Student: The target is the phage morphogenesis protein from Desulfovibrio, possibly just one domain of it.
Target sequence: MSGATLTLKYEDAELQRMASRLERALRRADYKPLLRDIGGSLRESTTLRFQQSKAPDGSTWPKSQRVLLFGGQTLILTGRLRDSIADAAPLVDATSVEVGTNVEYADAHQFGAVIPPHVIEPRNKKALMVPGVGPRRRVNHPGGEIQARPFLGLSVQDEAEISDLTERWLKKLVNI
Starting binder, 65 residues: QIIDKGGYTISSINGNLILKIKFKYPSKVFIEKILKYIKKKFGASDDDLKKIKKKLQSILKKIFQ

A model of the two together, with the target as the first chain:
Amino acid sequence: MSGATLTLKYEDAELQRMASRLERALRRADYKPLLRDIGGSLRESTTLRFQQSKAPDGSTWPKSQRVLLFGGQTLILTGRLRDSIADAAPLVDATSVEVGTNVEYADAHQFGAVIPPHVIEPRNKKALMVPGVGPRRRVNHPGGEIQARPFLGLSVQDEAEISDLTERWLKKLVNI
Amino acid sequence: QIIDKGGYTISSINGNLILKIKFKYPSKVFIEKILKYIKKKFGASDDDLKKIKKKLQSILKKIFQ
Repeated sequence: MSGATLTLKYEDAELQRMASRLERALRRADYKPLLRDIGGSLRESTTLRFQQSKAPDGSTWPKSQRVLLFGGQTLILTGRLRDSIADAAPLVDATSVEVGTNVEYADAHQFGAVIPPHVIEPRNKKALMVPGVGPRRRVNHPGGEIQARPFLGLSVQDEAEISDLTERWLKKLVNI
Repeated sequence: QIIDKGGYTISSINGNLILKIKFKYPSKVFIEKILKYIKKKFGASDDDLKKIKKKLQSILKKIFQ
């Protein structure tokens, strides 16, 4: 309560009416359009990180690696991971938005991984073709490390864009 | 796994890697943007802005509980 004001009564009342109007607008607002715009922006910036080979913090990803998966498959194709992000609509509810992927190797790409030593067997009952060695029925994979190549996160640019989207949405909400 | 970065989370659960942004009450950035607008548009004093800030925090807490 601002009982210390010695100025005109309606100046305080006008500010109070504005605050009440803002309160009503916020209580009645549908936040989903804002969240959808934020999700779309983040999907776009995340997709761009695959093109730039950059993490959300601005650091450059390590050079590409090939790592044999269980069953002999190569763990690589950032194109598949990129496309899974680019092609999926962000999931929006009343108070949140999600951007993500269910591609099997996404965790290893994002956080890195340690792969323990293991045995690889042929998928089709023939031999594995081991470069420089020739066909083998079984291969001992010595294990290794997958270096992190983060793509999910908020960059400084993402935070600025979210702030700008929020400001534009707020101006629209309060008719300004 | 769930990683909390103070305005979003990154989780890896059941084969899904997800970044989630949730408007949690009160968001400092969100409230500061509103207060900046009010100050610019209406010339509100710092005391008035403090009162409005508390009211906005209460509203947003209820909405984003």
Binding effects here are predictions, scored on model-generated interfaces; nothing is measured. First variant: does K to F at position 55, on the binder's second helix, damage predicted binding to the target?

Tutor: It doesn't; predicted binding is stable, and the starting design stays the working design. K55 forms a salt bridge with the target's E23. F55 gives that up and packs against the target's A19 instead, while the binder's D48 loses its contact with target L15. One plausible reading is that a new greasy contact roughly offsets the lost charge pair.

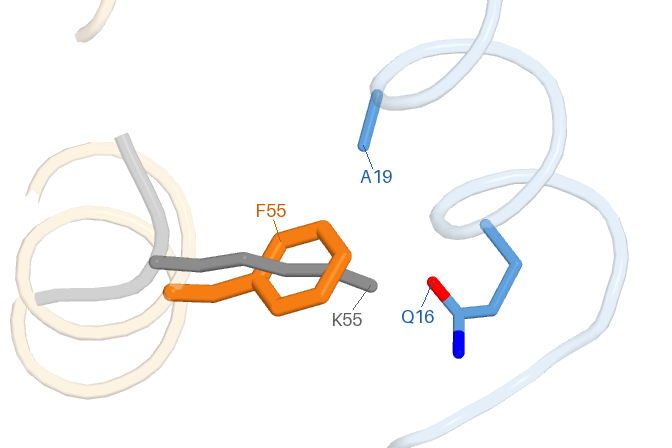
K to F at position 55, with the old side chain gray, the new one orange and target residues Q16 and A19 blue; the old binder is laid onto the new pose. The close-ups each come from a single predicted structure, whose polar contacts are dashed; the description keeps to bonds found in a majority of the models.

Student: Next, a double substitution: F to W at position 23, where strand 3 meets the first helix, and I to L at position 59 on helix 2. Does the pair compromise predicted binding relative to the working design?

Tutor: No, it's a predicted improvement, and both changes are carried forward. F23 packs on target L34; W23 reaches target Y31, L34, T95 and W169, and keeps its backbone pairing with T95. L59 still packs on target E23 and R27 and adds L26. The larger aromatic surface of tryptophan may help, but the two changes come together, so neither can be credited alone.

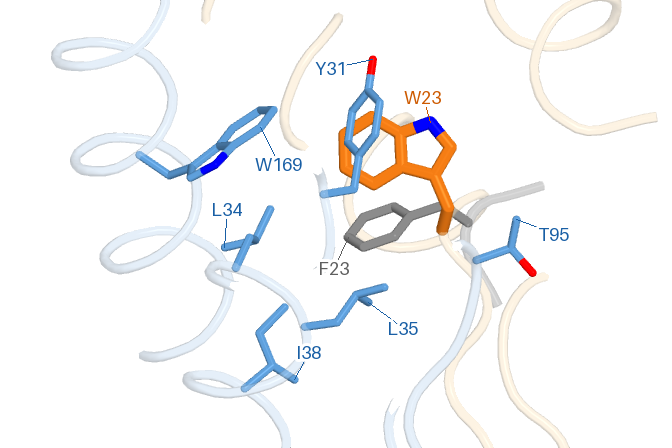
F to W at position 23, with target residues Y31, L34, L35, I38, T95 and W169.

Student: What is the impact on predicted binding strength of L to E at position 60 together with I to V at position 63, both on helix 2?

Tutor: Predicted binding strength decreases, so the working design is unchanged. L60 packs on target L26, and I63 on target L26 and R27. Neither E60 nor V63 keeps a steady target contact. A charged glutamate is a poor stand-in for leucine beside a greasy residue, and valine is smaller than isoleucine, but the variant can't say which change costs more.

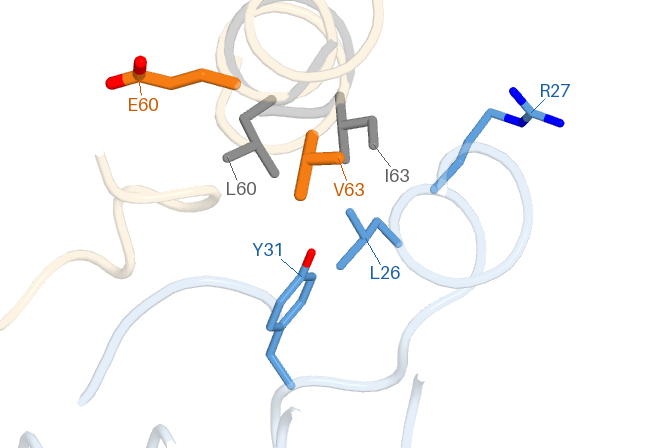
L to E at position 60 and I to V at position 63, with target residues L26, R27 and Y31.

Student: Is predicted binding impaired by F to N at position 30, on the first helix?

Tutor: Yes, it's impaired, and F30 stays. That phenylalanine packs on target L26, T166 and L170. N30 only grazes target S163 and E167, and the binder's neighbouring I34 loses its contact with target L22. Asparagine is small and polar, so it probably can't replace the hydrophobic packing.

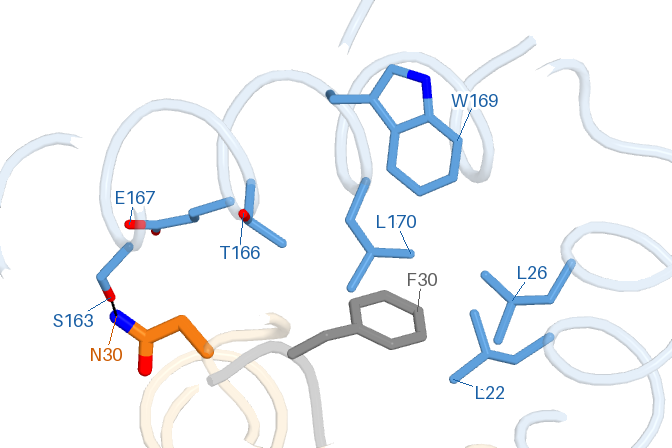
F to N at position 30, with target residues L22, L26, S163, T166, E167, W169 and L170.

Student: Does K to H at position 33, also on the first helix, damage predicted binding?

Tutor: It doesn't; predicted binding is about the same, and K33 remains in the working design. K33 hydrogen-bonds to target S163 and forms a salt bridge with target E167. H33 still bonds to S163, now to its backbone as well, and packs on E167. Since both side chains are polar and can hydrogen-bond, it's reasonable that they come out level.

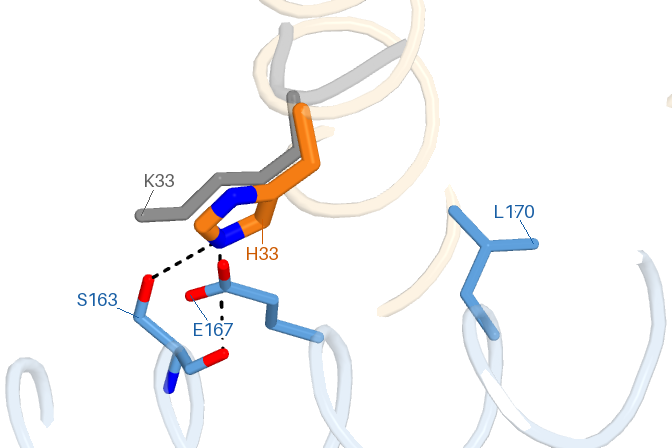
K to H at position 33, with target residues S163, E167 and L170.

Student: Does I to N at position 21, on strand 3, compromise predicted binding relative to the working design?

Tutor: Yes, it compromises it, and I21 stays. The backbone pairing with target V97 survives, because it doesn't depend on the side chain. What goes is the packing on target L42, and the binder's W23 and Y25 lose contacts too. A polar asparagine likely suits that greasy neighbour poorly.

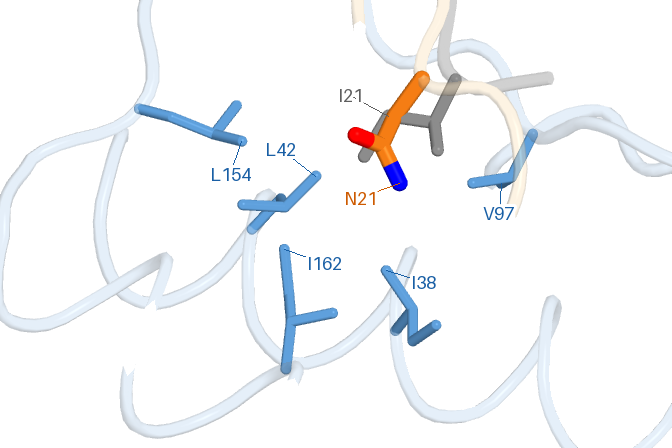
I to N at position 21, with target residues I38, L42, V97, L154 and I162.

Student: Back to position 30, this time F to L. What happens to predicted binding strength?

Tutor: It increases, and L30 joins the working design. F30 packs on target L26, T166 and L170; L30 packs on T166, W169 and L170. Leucine keeps the position hydrophobic, unlike asparagine, and its smaller, flexible side chain may simply fit better here. The number of contacts hardly changes, so they don't fully explain the gain.

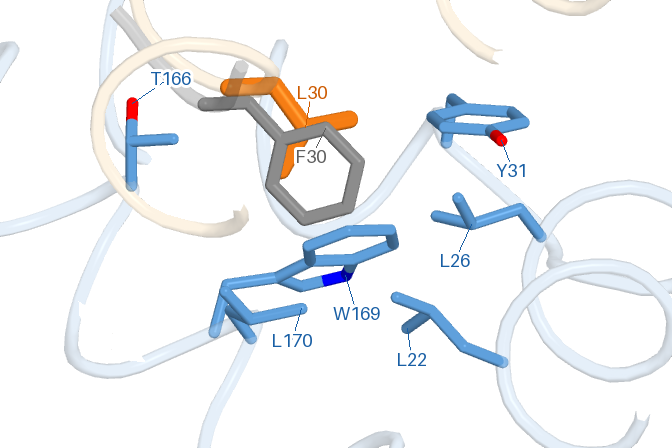
F to L at position 30, with target residues L22, L26, Y31, T166, W169 and L170.

Student: Is predicted binding impaired by I to Y at position 34 combined with F to L at position 42, both on the first helix?

Tutor: Yes, impaired; neither change is kept. Oddly, Y34 gains contacts: it hydrogen-bonds to the backbone of target M18 and packs on target L22 and L170, where I34 touches only L170. L42 packs on target E14, L15 and M18, just as F42 does. The contacts don't explain the loss, and the pair leaves the blame undivided.

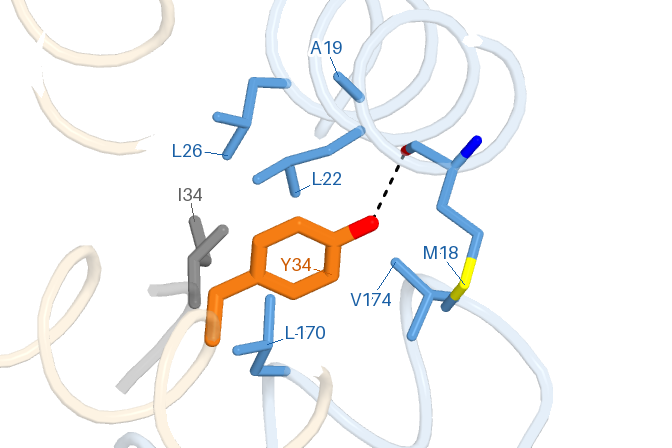
I to Y at position 34, with target residues M18, A19, L22, L26, L170 and V174.

Student: Does L to S at position 56, on helix 2, damage predicted binding?

Tutor: It does, and severely: this variant is predicted to be far worse, so L56 stays. Yet L56 only brushes target L26 in the working design, and S56 has no steady target contact. The modelled placement of the binder shifts, and Y25 and V29 lose their target contacts. Direct contacts can't account for so large a drop; perhaps the greasy leucine matters more within the binder itself, but that is only an inference.

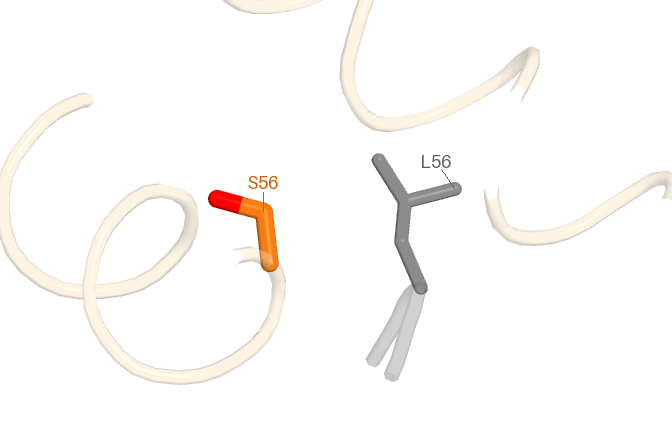
L to S at position 56, with the old binder laid onto the new pose; no target residue is close enough to be drawn.

Student: Now K to H at position 33 returns, paired with K to E at position 62 near the end of helix 2. Does this compromise predicted binding relative to the working design?

Tutor: No, it's a predicted improvement, and both substitutions are carried forward. H33 again hydrogen-bonds to target S163 and packs on target E167. K62 has no steady contact, whereas E62 forms a salt bridge with target R27, a natural match of opposite charges. H33 alone came out level earlier, which points towards E62, but that test was made before L30 arrived, and E62 isn't tested alone.

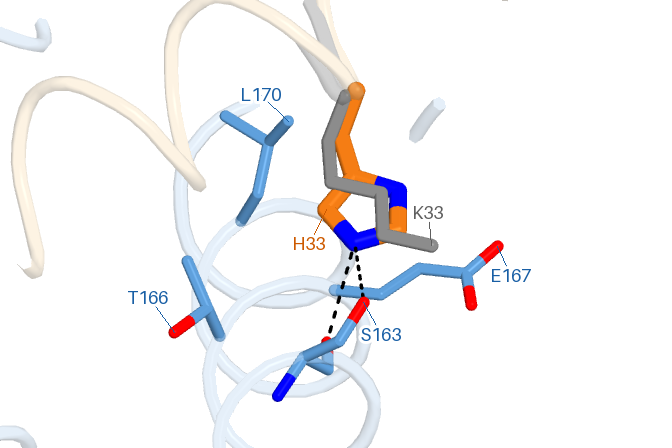
K to H at position 33, with target residues S163, T166, E167 and L170.

Student: What does P to L at position 26, near the start of the first helix, do to predicted binding strength?

Tutor: It increases it, and L26 enters the working design. P26 only grazes target L35, I38 and T166, while L26 packs on target L34 and L35. A few contacts elsewhere disappear, including one between the binder's W23 and target T95. The likely benefit is a larger greasy side chain meeting two target leucines.

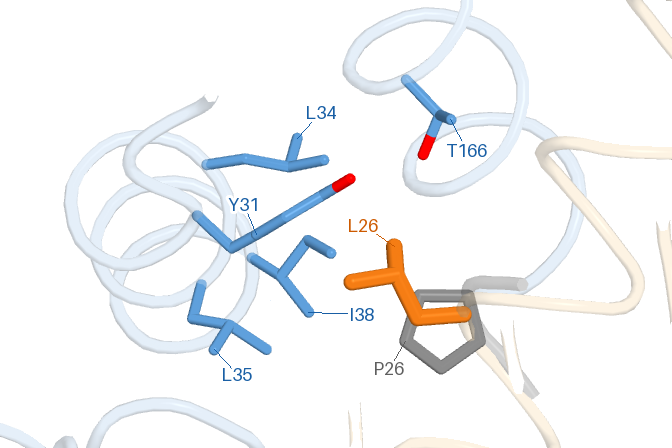
P to L at position 26, with target residues Y31, L34, L35, I38 and T166.

Student: Is predicted binding impaired by putting back two earlier residues, L to F at position 30 and E to K at position 62?

Tutor: Yes, impaired, so L30 and E62 stay. F30 touches more of the target than L30 does: Y31, L34 and L170 as well as T166 and W169. But the binder's L26 loses target L34, its I34 loses target L170, and K62 can't keep the salt bridge with R27, since both are positively charged. The two reversals aren't separated, though the result agrees with leucine's earlier gain at position 30.

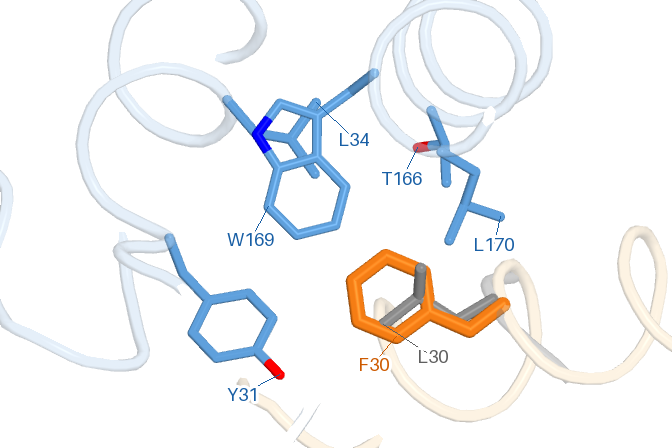
L to F at position 30, with target residues Y31, L34, T166, W169 and L170.

Student: And L to K at position 30: does it damage predicted binding?

Tutor: It does; predicted binding suffers, and L30 stays. The packing on target T166 and W169 vanishes, leaving a hydrogen bond from the binder's own backbone at position 30 to target S163. H33 also loses its hydrogen bonds to S163. As with asparagine, a polar side chain seems a poor substitute for hydrophobic packing here.

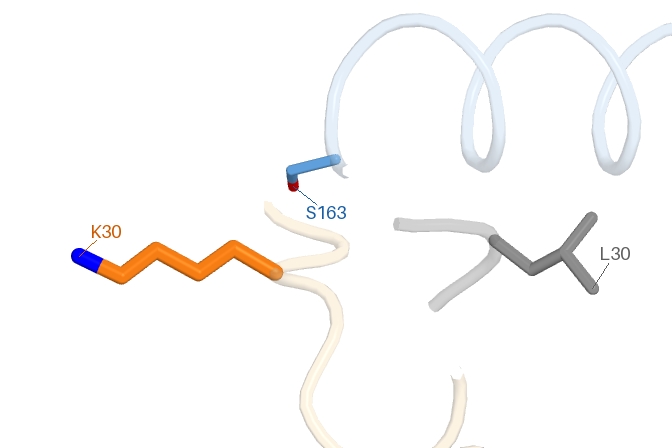
L to K at position 30, with target residue S163; the old binder is laid onto the new pose.

Student: Do Y to H at position 8, on strand 2, and I to V at position 18, on strand 3, together compromise predicted binding relative to the working design?

Tutor: No, the variant roughly matches it, and the working design keeps Y8 and I18. H8 still packs on target L154, and V18 still packs on target E98. Isoleucine and valine are close relatives, and with the listed contacts preserved, a level result is unsurprising.

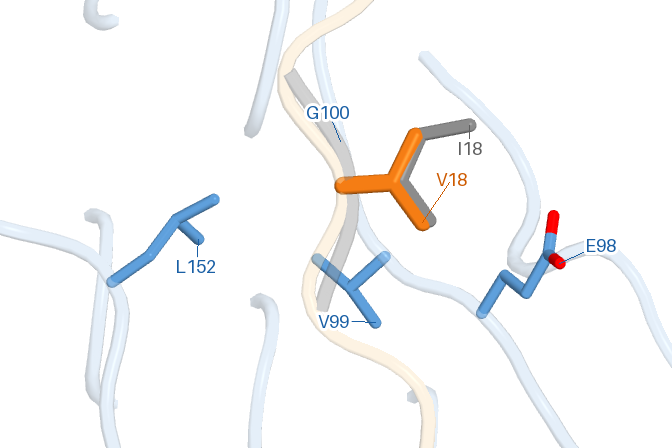
I to V at position 18, with target residues E98, V99, G100 and L152.

Student: What is the effect on predicted binding strength of N to V at position 16, on strand 3, with E to Q at position 62?

Tutor: Essentially none, so N16 and E62 remain. Either residue at position 16 only grazes target T101 and N102. Q62 swaps the salt bridge with target R27 for a hydrogen bond. A neutral polar partner may serve R27 well enough, though a small effect from position 16 could be hiding one here.

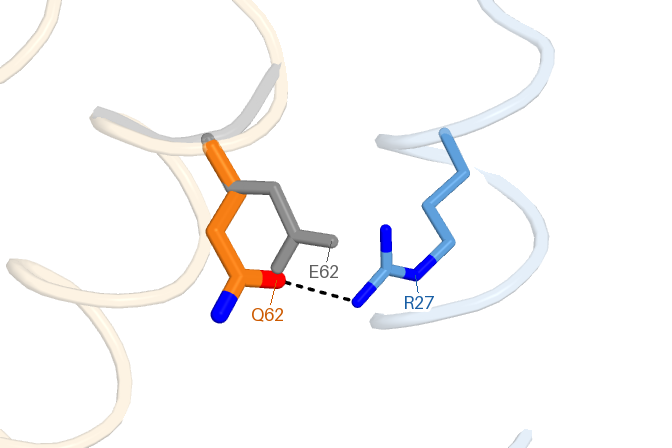
E to Q at position 62, with target residue R27.

Student: Is predicted binding impaired by F to H at position 42, late in the first helix, along with F to Y at position 64, near the end of helix 2?

Tutor: No, it's preserved at about the same level, and both phenylalanines stay. H42 packs on target E14, L15 and M18, as F42 does. Y64 keeps target T95 but loses Y31, which W23 now touches. All four side chains are aromatic, which may be why the swaps are tolerated.

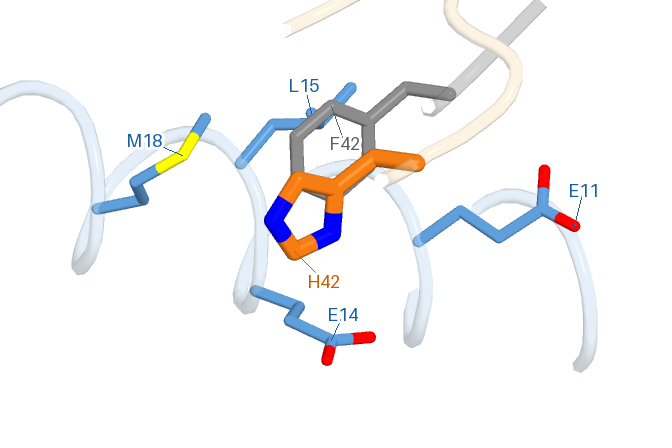
F to H at position 42, with target residues E11, E14, L15 and M18.

Student: So which design finishes as the overall best?

Tutor: The one carrying W23, L26, L30, H33, L59 and E62. It is predicted to be far better than the starting design, with a confidently modelled interface.
Final design: QIIDKGGYTISSINGNLILKIKWKYLSKVLIEHILKYIKKKFGASDDDLKKIKKKLQSLLKEIFQ

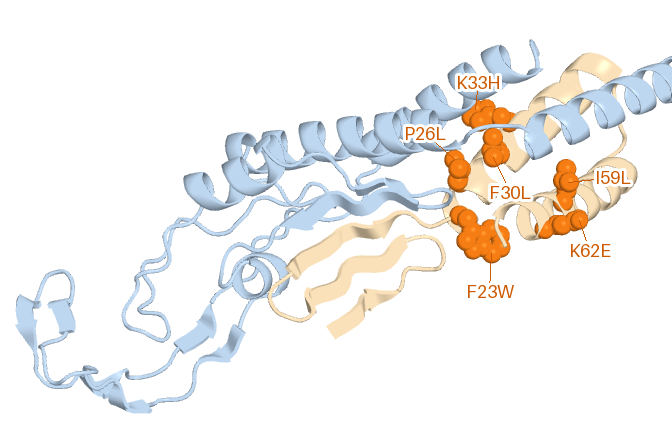
The whole final complex, with the target pale blue, the binder pale orange, and side chains that differ from the start as orange spheres.

Student: What does this target want from a binder, then?

Tutor: The predictions favor a strand backed by greasy helix faces. Along strand 3, the backbones of L17, L19 and I21 pair with target T101, V99 and V97, and W23 continues the pairing at T95. L17 also packs into a pocket around target F111 and L152, though it is never varied. Position 21 needs a hydrophobic side chain; asparagine is predicted to cost binding.

On the first helix, leucine is favored at 26 and 30. Position 30 is the clearest lesson: asparagine and lysine both fare worse, and phenylalanine trails leucine despite ample contacts. Position 33 needs a polar group for target S163 and E167, and lysine or histidine will do. Tryptophan at 23 and leucine at 59 look good as a pair, with their shares unknown.

On helix 2, keep L56, and keep the hydrophobic pair at 60 and 63, whose separate roles are unresolved. Near target R27, position 62 seems to suit glutamate or glutamine better than lysine, though every test there includes a second change. Positions 8, 16, 18, 42, 55 and 64 tolerate the particular swaps tried.

Above all, avoid polar side chains where the binder meets greasy target residues, and don't simply count contacts: some variants gain them and are still predicted to bind less well.